# Nanobody substitutions against acyl carrier protein

The target was a bacterial acyl carrier protein.

Target sequence: MKEIILSILLSIRPEAEFKQSVNFLEDGYLDSFDIIILVSELEKEFNILIPGEQVSPENFMNISTIVSLLDSLINK

Starting nanobody, numbered sequentially along the chain: DVQLVESGGGSVQAGGSLRLSCAASGRTSSIAVYAWFRQAPGKEREFVVAISLKRGITSYADSVKGRFTISVDNAKDTVYLQMNSLKPEDTAVYYCAAIEEIAGVGFFLPYWGLGTQVTVSS

Backbone model:
């Protein structure tokens, strides 16, 4: 799962060091446009719907929080 | 708040064209992104296209690339979706979305329109 998420992130921002980041927003790696693309790519890849209320800084700030969000949506 | 009103939907034969409009009103000066999504009957909502006003870049879903074009008239706060070479699988309710960027907040929820129906018959 983490490698797939990293691949998607690098397709959006190939210059960013996502693997080392604990907060993508604080590090300036993603903006609002990037988040829309990321959500769309994650929904397609994992065949899920990410509710709008879960599109939040707490859920999307690093790879580990994204993994936790996806696990909760896949295993519901 | 931001209000979005879609128009331009309708019925068309396969191979035809339609142009959707989405008029934004309210607090439009802080909108950073416009997007179009669609939802076919019995399916999940699907991303179609987004445009960043700040960066001037677009991203299209693979299924529409080369056939659909997004554009923005900032003077009218209106976003358009030109849909060419329409196929029956393009049949869906099309939703306009806008994302406001507020300094110091990071992410925030998108605003959605009510949707406009597009029907493509073979």
């Amino acid at each position: 799962m983490k490698e797939i998420i990293l691949s998607i992130l690098l397709s959006i921002r190939p210059e960013a060091e996502f693997k080392q980041s604990v907060n993508f927003l604080e590090d300036g790696y993603l903006d609002s446009f990037d988040i829309i693309i990321l959500v769309s790519e994650l929904e397609k890849e994992f065949n899920i719907l990410i509710p709008g209320e879960q599109v939040s800084p707490e859920n999307f700030m690093n790879i580990s929080t994204i993994v936790s969000l996806l696990d909760s949506l896949i295993n519901k | 708040d931001v209000q979005l009103v879609e128009s331009g939907g309708g019925s068309v034969q396969a191979g035809g064209s339609l142009r959707l409009s989405c008029a934004a009103s309210g607090r439009t000066s802080s909108i950073a992104v416009y997007a179009w999504f669609r939802q076919a009957p019995g399916k999940e909502r699907e991303f179609v296209v987004a445009i960043s006003l700040k960066r001037g870049i677009t991203s299209y879903a693979d299924s529409v690339k080369g056939r659909f074009t997004i554009s923005v008239d900032n003077a009218k706060d209106t976003v358009y979706l030109q849909m060419n070479s329409l196929k029956p699988e393009d049949t869906a309710v099309y939703y306009c979305a806008a994302i406001e960027e507020i300094a110091g907040v990071g992410f925030f929820l998108p605003y959605w329109g009510l949707g406009t129906q597009v029907t493509v018959s073979s």

Every structure and outcome here came from computation, not from measurement in an assay.

## Mutant 1: R55F, I99V, L109V

Binder Arg55 formed salt bridges with target Asp31 and Asp34, despite lying near target Arg13. Binder Ile99 rested on target Ser32 and Ile36, while binder Leu109 had no consistent partner.

The predicted effect was negative, so the starting design was kept. The mutant could not be placed reliably on the target. Phenylalanine cannot form salt bridges and valine has less reach than isoleucine, so either loss may have mattered.

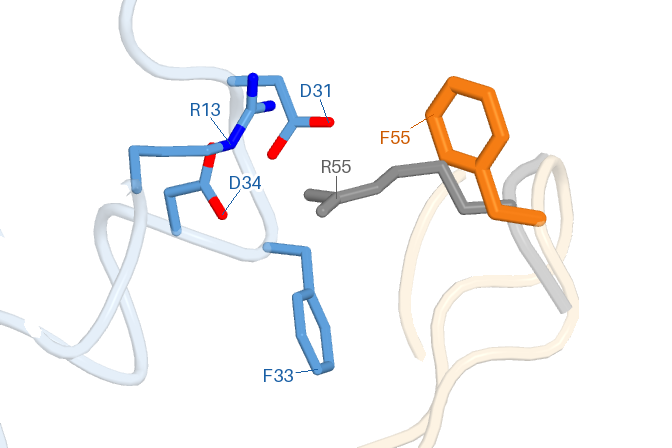
R55F, overlaid on the earlier pose near target Arg13, Asp31 and Asp34, with the old side chain gray, the new one orange and target residues blue. Each close-up shows one of several predicted models, with close polar atoms joined by dashes; a bond that most other predictions lack is treated as absent in the text.

## Mutant 2: E101D, F108W

In the binder's CDR3 loop, Glu101 hydrogen-bonded to target Ser32, which binder Phe108 only grazed.

This mutant scored about level with the starting design and was not adopted. Binder Asp101 lost the hydrogen bonds, while Trp108 reached target Ile35, and contacts appeared elsewhere with target Leu49 and Val55. Gains and losses may have cancelled.

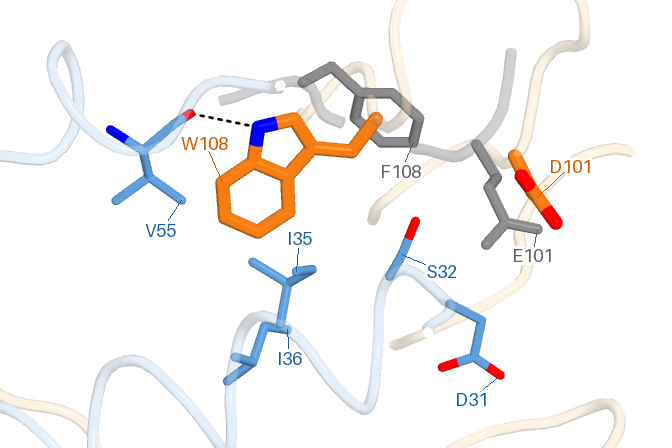
F108W and E101D beside target Ser32, Ile35 and Val55.

## Mutant 3: A50E, S59G, F108Y

In CDR2, binder Ala50 lay against target Phe33 and binder Ser59 against target Ile37. Binder Phe108 brushed target Ser32.

The substitutions were predicted to diminish binding sharply and were discarded. No dependable complex emerged. A charged glutamate against an aromatic ring was a plausible cause, though it was not tested alone.

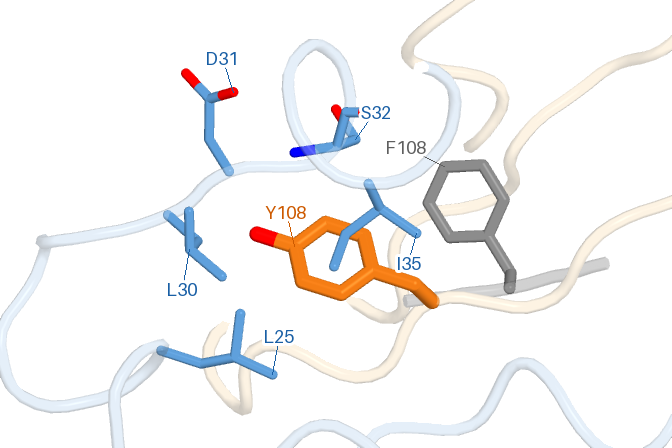
F108Y near target Leu25, Ser32 and Ile35.

## Mutant 4: I51T, R55Y

Binder Ile51 made only glancing contact with target Phe33, whereas binder Arg55 paired with target Asp31 and Asp34.

The mutant scored below the starting design, which stayed in place. Its binding geometry was uncertain. As in mutant 1, an aromatic ring had replaced the arginine, suggesting that a positive charge was useful near these aspartates.

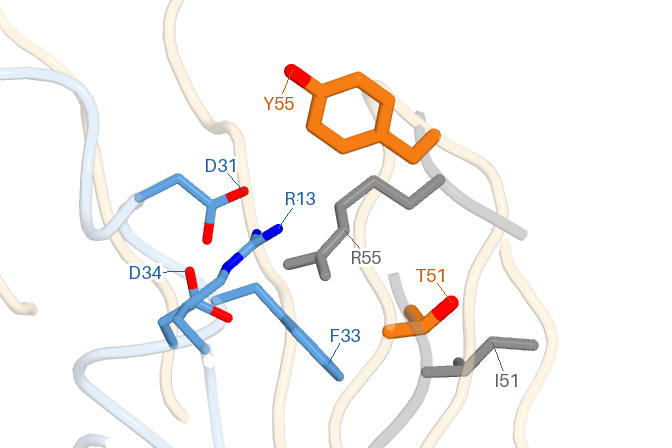
R55Y and I51T with target Asp31, Phe33 and Asp34.

## Mutant 5: A50L, R55Y, F107Y

Binder Ala50 touched target Phe33, binder Arg55 bridged to the target's aspartates, and binder Phe107 sat on target Leu25 and Pro57.

A large reduction in affinity was expected, and nothing was carried forward. Without a trustworthy model, crowding by leucine, the lost charge and a hydroxyl added at a nonpolar contact all remained possible explanations.

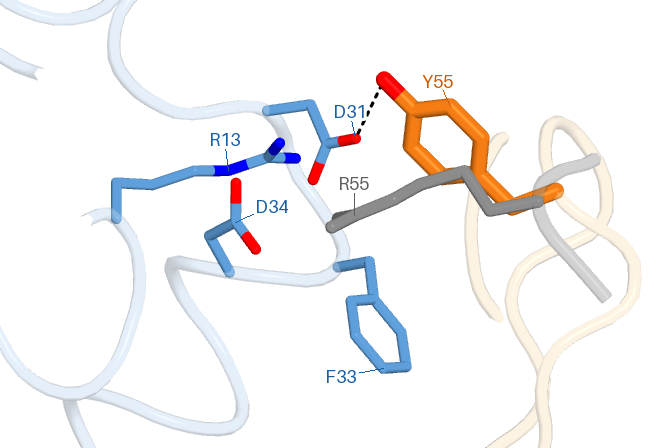
R55Y among target Arg13, Asp31, Phe33 and Asp34.

## Mutant 6: S59Y, L109K

Binder Ser59 touched target Ile37, and binder Leu109 made no lasting contact.

The pair was predicted to boost binding, making this the best design so far. In a shifted pose, binder Tyr59 lay across target Phe33, Ile37 and Ser40 and hydrogen-bonded to target Ser40 and Glu41. Binder Lys109 found no regular partner. Tyrosine, with its ring and hydroxyl, plausibly suited this partly nonpolar, partly polar helix face, although the lysine could have influenced the shift.

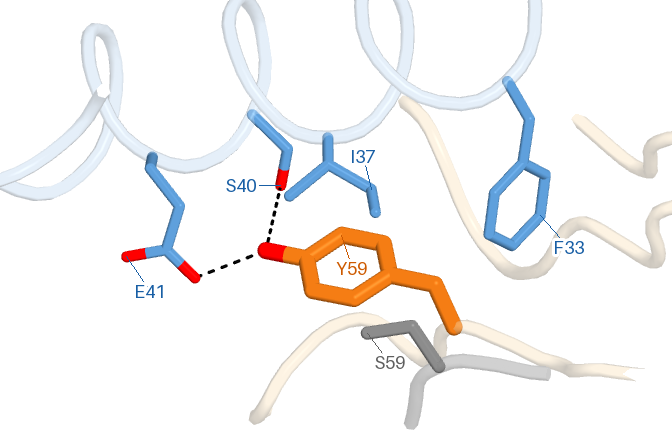
S59Y with target Phe33, Ile37, Ser40 and Glu41.

## Mutant 7: S52A, Y59Q

Binder Ser52 and Tyr59 both met target Phe33, and the tyrosine also engaged target Ile37, Ser40 and Glu41.

This mutant scored far below mutant 6 and was dropped. Its placement was unresolved. Losing the broad aromatic contact may have hurt, but removal of the serine hydroxyl could also have contributed.

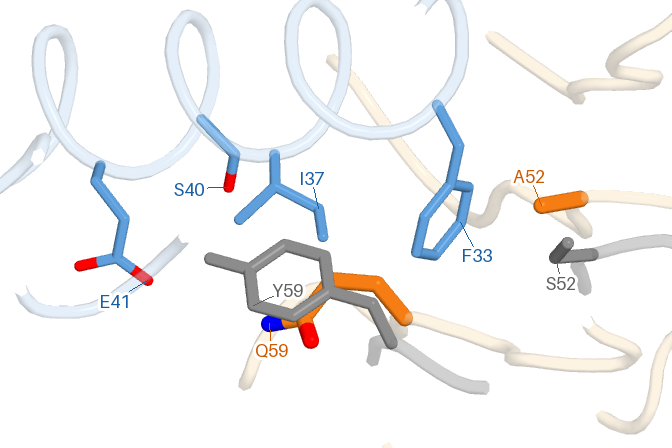
Y59Q and S52A near target Phe33, Ile37, Ser40 and Glu41.

## Mutant 8: Y59T, F108N, P110F

In mutant 6, binder Tyr59 lay along the target helix from Phe33 to Glu41. Binder Phe108 covered target Leu25, Ile35, Val55, Ser56 and Pro57, while binder Pro110 had no stable contact.

The predicted effect was strongly positive, and this became the best design so far. The pose moved again, with binder Phe110 settling on target Ile36, Val39 and Val55, and binder Ala35 and Phe37 also reaching target Ile36. Binder Thr59 kept target Phe33. Binder Asn108 merely skimmed target Pro57, but its neighbor Phe107 now covered the vacated patch. Fuller burial of the target's hydrophobic surface probably outweighed the lost hydrogen bonds, though no single substitution could be credited.

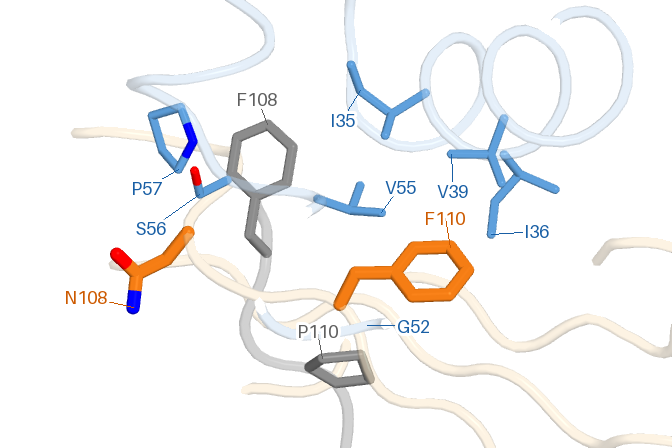
F108N and P110F beside target Ile36, Val39, Val55 and Pro57.

## Mutant 9: T59S, N108M, F110L

Binder Thr59 touched target Phe33, binder Asn108 skimmed target Pro57, and binder Phe110 covered target Ile36, Val39 and Val55.

These substitutions were expected to reduce affinity, so mutant 8 was retained. Binder Ser59 still met target Phe33, and the methionine made only faint contacts. Binder Leu110 kept target Val55 and gained a backbone hydrogen bond with target Gly52, but left target Ile36 and Val39. The new bond apparently did not repay the lost packing.

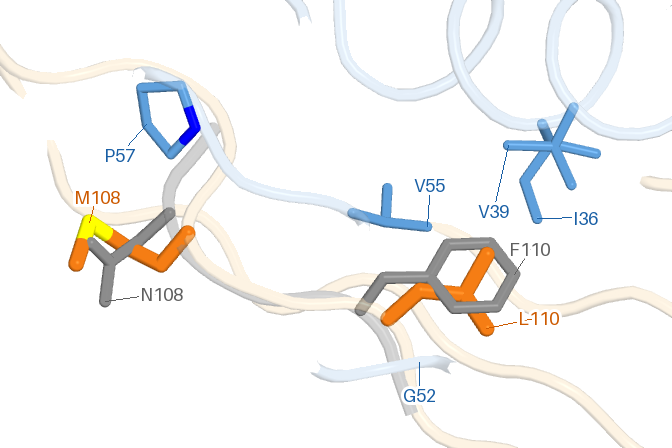
F110L and N108M with target Ile36, Val39, Gly52 and Val55.

## Mutant 10: A50V, I99V, F107Y

Binder Ala50 met target Phe33, and binder Ile99 met target Ser32, Ile35 and Ile36. Binder Phe107 spanned target Leu25, Ile35 and Val55 through Pro57.

The mutant scored far below the best design so far and was set aside. Binder Val50 added target Ile36, but binder Val99 lost target Ile35, and binder Tyr107 gave up target Val55 and Ser56 while gaining Ser32. Even these conservative substitutions seemed to disturb a close hydrophobic fit.

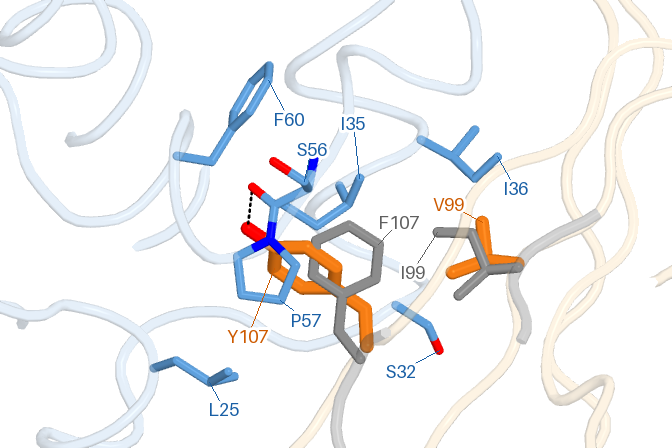
F107Y and I99V near target Leu25, Ser32, Ile35 and Pro57.

## Mutant 11: I99G, F107L, N108Y

Binder Ile99 and Phe107 together covered the target surface around Leu25, Ile35 and Ile36, with binder Asn108 just reaching target Pro57.

Binding was predicted to diminish greatly, leaving mutant 8 in place. Binder Gly99 scarcely reached target Ser32, and binder Leu107 and Tyr108 only brushed target Pro57. The smaller side chains probably left the nonpolar patch uncovered, and the added ring did not fill it.

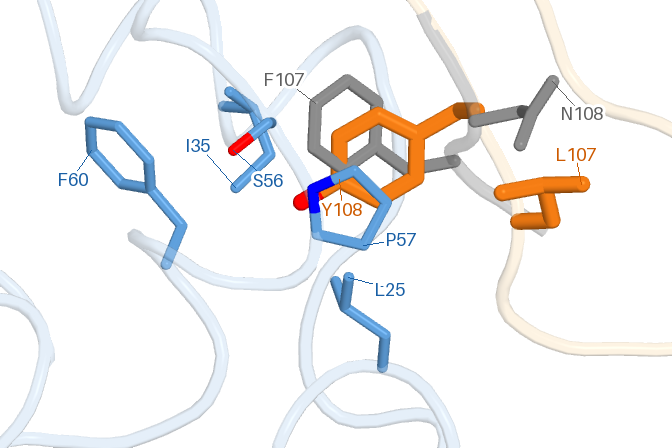
F107L and N108Y near target Leu25, Ile35 and Pro57, with the old binder overlaid on the new pose.

## Mutant 12: N108W, K109M, F110I

Binder Asn108 and Lys109 lightly touched target Pro57 and Val55, respectively. Binder Phe110 rested on target Ile36, Val39 and Val55.

The predicted effect was strongly negative, and the mutant was rejected. Binder Trp108 spread over target Leu25, Ile35 and Val55 through Pro57, but binder Ile110 hardly reached target Val55. The pose shifted, and binder Val33, Ala35 and Phe37 all lost target Ile36. One well-packed tryptophan seemingly could not compensate for uncovering that residue.

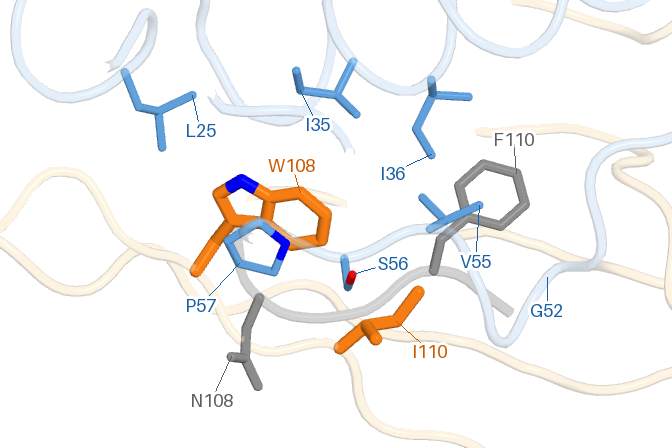
N108W and F110I with target Leu25, Ile35, Ile36 and Val55.

## Mutant 13: S30G, V33L, S52K

In CDR1, binder Ser30 had no regular partner, while Val33 touched target Ser32, Phe33 and Ile36. Binder Ser52 lay against target Phe33.

The combination was expected to enhance affinity and replaced mutant 8 as the best design so far. Binder Leu33 kept the valine's partners, and Gly30 remained uninvolved. Binder Lys52 took over the salt bridge to target Asp31 from binder Arg55, which no longer sat near target Arg13. Binder Phe47 and Trp112 also gained framework contacts. Charge pairing with less repulsion may have helped, as may the larger leucine.

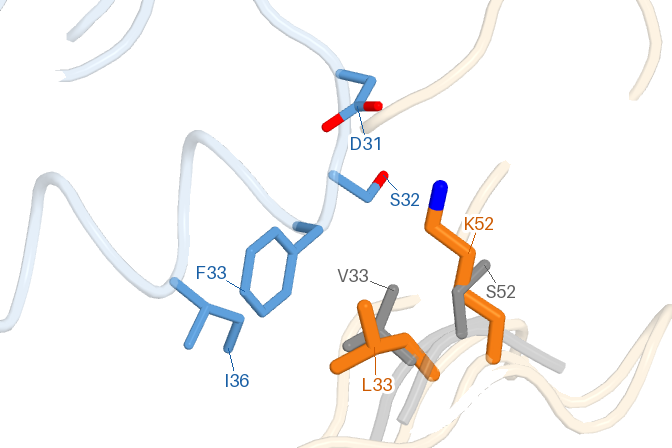
V33L and S52K beside target Asp31, Ser32, Phe33 and Ile36.

## Mutant 14: A35L, T59S, I99L

Binder Ala35 and Ile99 both pressed on target Ile36, and the binder's isoleucine also touched target Ser32 and Ile35. Binder Thr59 met target Phe33.

This mutant scored far below mutant 13 and was not kept. No credible arrangement was found. The leucines may have fitted poorly around target Ile36, one being bulkier than its predecessor and the other differently branched.

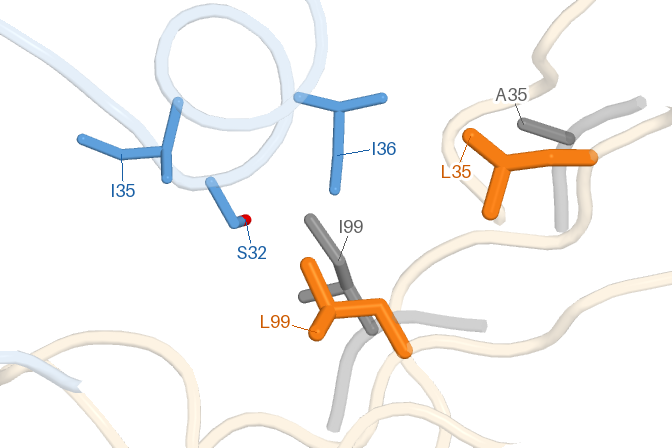
I99L and A35L near target Ser32, Ile35 and Ile36.

## Mutant 15: I99D, V105T, F110Q

Binder Ile99 covered target Ser32, Ile35 and Ile36, and binder Phe110 covered target Ile36 and Val55. Binder Val105 had no persistent contact.

Affinity was expected to fall steeply, so mutant 13 stood. The complex could not be modelled with confidence. Burying aspartate or glutamine against hydrocarbon strips away water without offering replacement hydrogen bonds, a likely cost here.

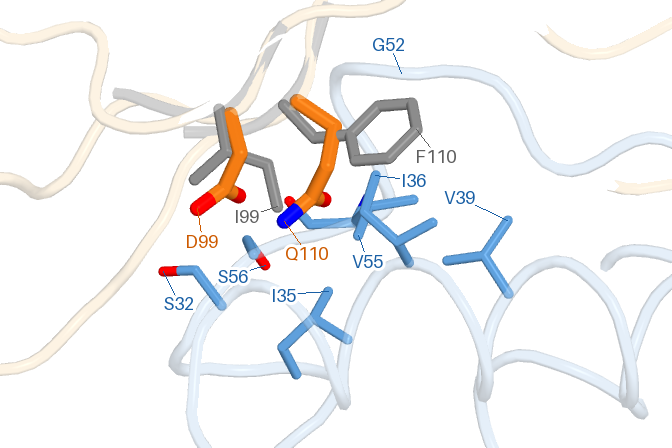
F110Q and I99D, overlaid on the earlier pose near target Ile35, Ile36 and Val55.

## Mutant 16: V105T, F107L, F110Q

Binder Val105 lacked a fixed partner. Binder Phe107 lay on target Leu25, Ile35 and Val55 through Pro57, and binder Phe110 on target Ile36 and Val55.

The substitutions were predicted to diminish binding severely and were abandoned. The pose was uncertain, but with Ile99 intact in the binder, losing both rings seemed the likeliest cause.

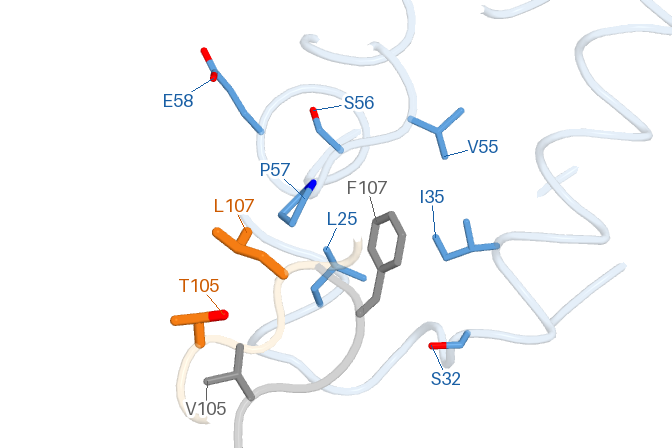
F107L and V105T, overlaid on the earlier pose beside target Leu25, Ile35 and Pro57.

## Mutant 17: I99T, F110S

Binder Ile99 and Phe110 shared target Ile36, the former also touching target Ser32 and Ile35, the latter target Val55.

A large negative effect was predicted, and the best design so far was unchanged. No reliable contacts could be read. Both replacements were smaller and more polar, so they presumably shielded this hydrophobic surface poorly.

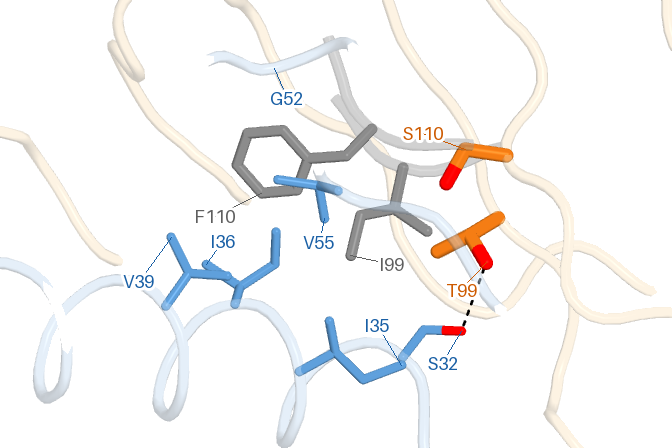
I99T and F110S with target Ile35, Ile36 and Val55.

## Mutant 18: A35T, F107L, K109R

Binder Ala35 touched target Ile36, binder Phe107 occupied the patch around target Leu25 and Pro57, and binder Lys109 grazed target Val55.

The mutant scored far below mutant 13 and was discarded. It had no well-defined pose. Every mutant carrying F107L had fared badly, hinting that the ring mattered, although that substitution never came alone and the threonine may have crowded target Ile36.

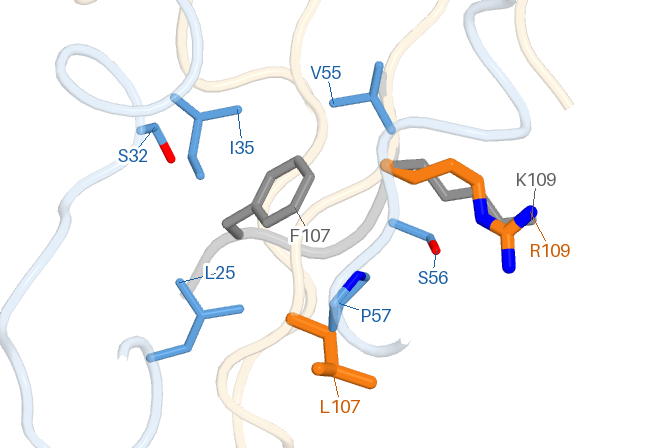
F107L and K109R, overlaid on the earlier pose near target Leu25, Ile35, Val55 and Pro57.

## The resulting design: S30G, V33L, S52K, S59T, F108N, L109K, P110F

Mutant 13, built on mutants 6 and 8, was the best overall. It scored far above the starting design, and its interface was predicted with confidence.

Final sequence: DVQLVESGGGSVQAGGSLRLSCAASGRTSGIALYAWFRQAPGKEREFVVAIKLKRGITTYADSVKGRFTISVDNAKDTVYLQMNSLKPEDTAVYYCAAIEEIAGVGFNKFYWGLGTQVTVSS

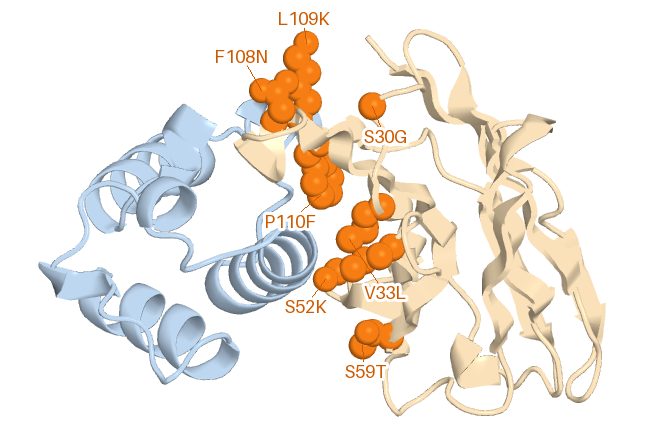
The whole final complex, with the target pale blue, the binder pale orange and side chains that differ from the start as orange spheres.

## What the predictions favored

Above all, the predictions favored close hydrophobic cover of target Phe33, Ile35 and Ile36 and the adjoining Leu25, Val55 and Pro57. The binder's CDR3 supplied much of it with isoleucine at 99 and phenylalanines at 107 and 110. Binder Leu33, Thr59 and the small Ala35 and Ala50 completed the fit, supported by framework Phe37, Phe47 and Trp112.

Around this core, the preferred design paired binder Lys52 with target Asp31, binder Arg45 with target Glu43, and binder Glu101 with target Ser32.

Because substitutions always came in groups, the rules for single positions remained inferences. On the binder, the predictions argued against smaller or polar side chains at 99 and 110, leucine or tyrosine at 107, and added bulk at 35 or 50. They also disfavored removing the positive charge facing target Asp31, or gaining contacts elsewhere at the price of uncovering target Ile36.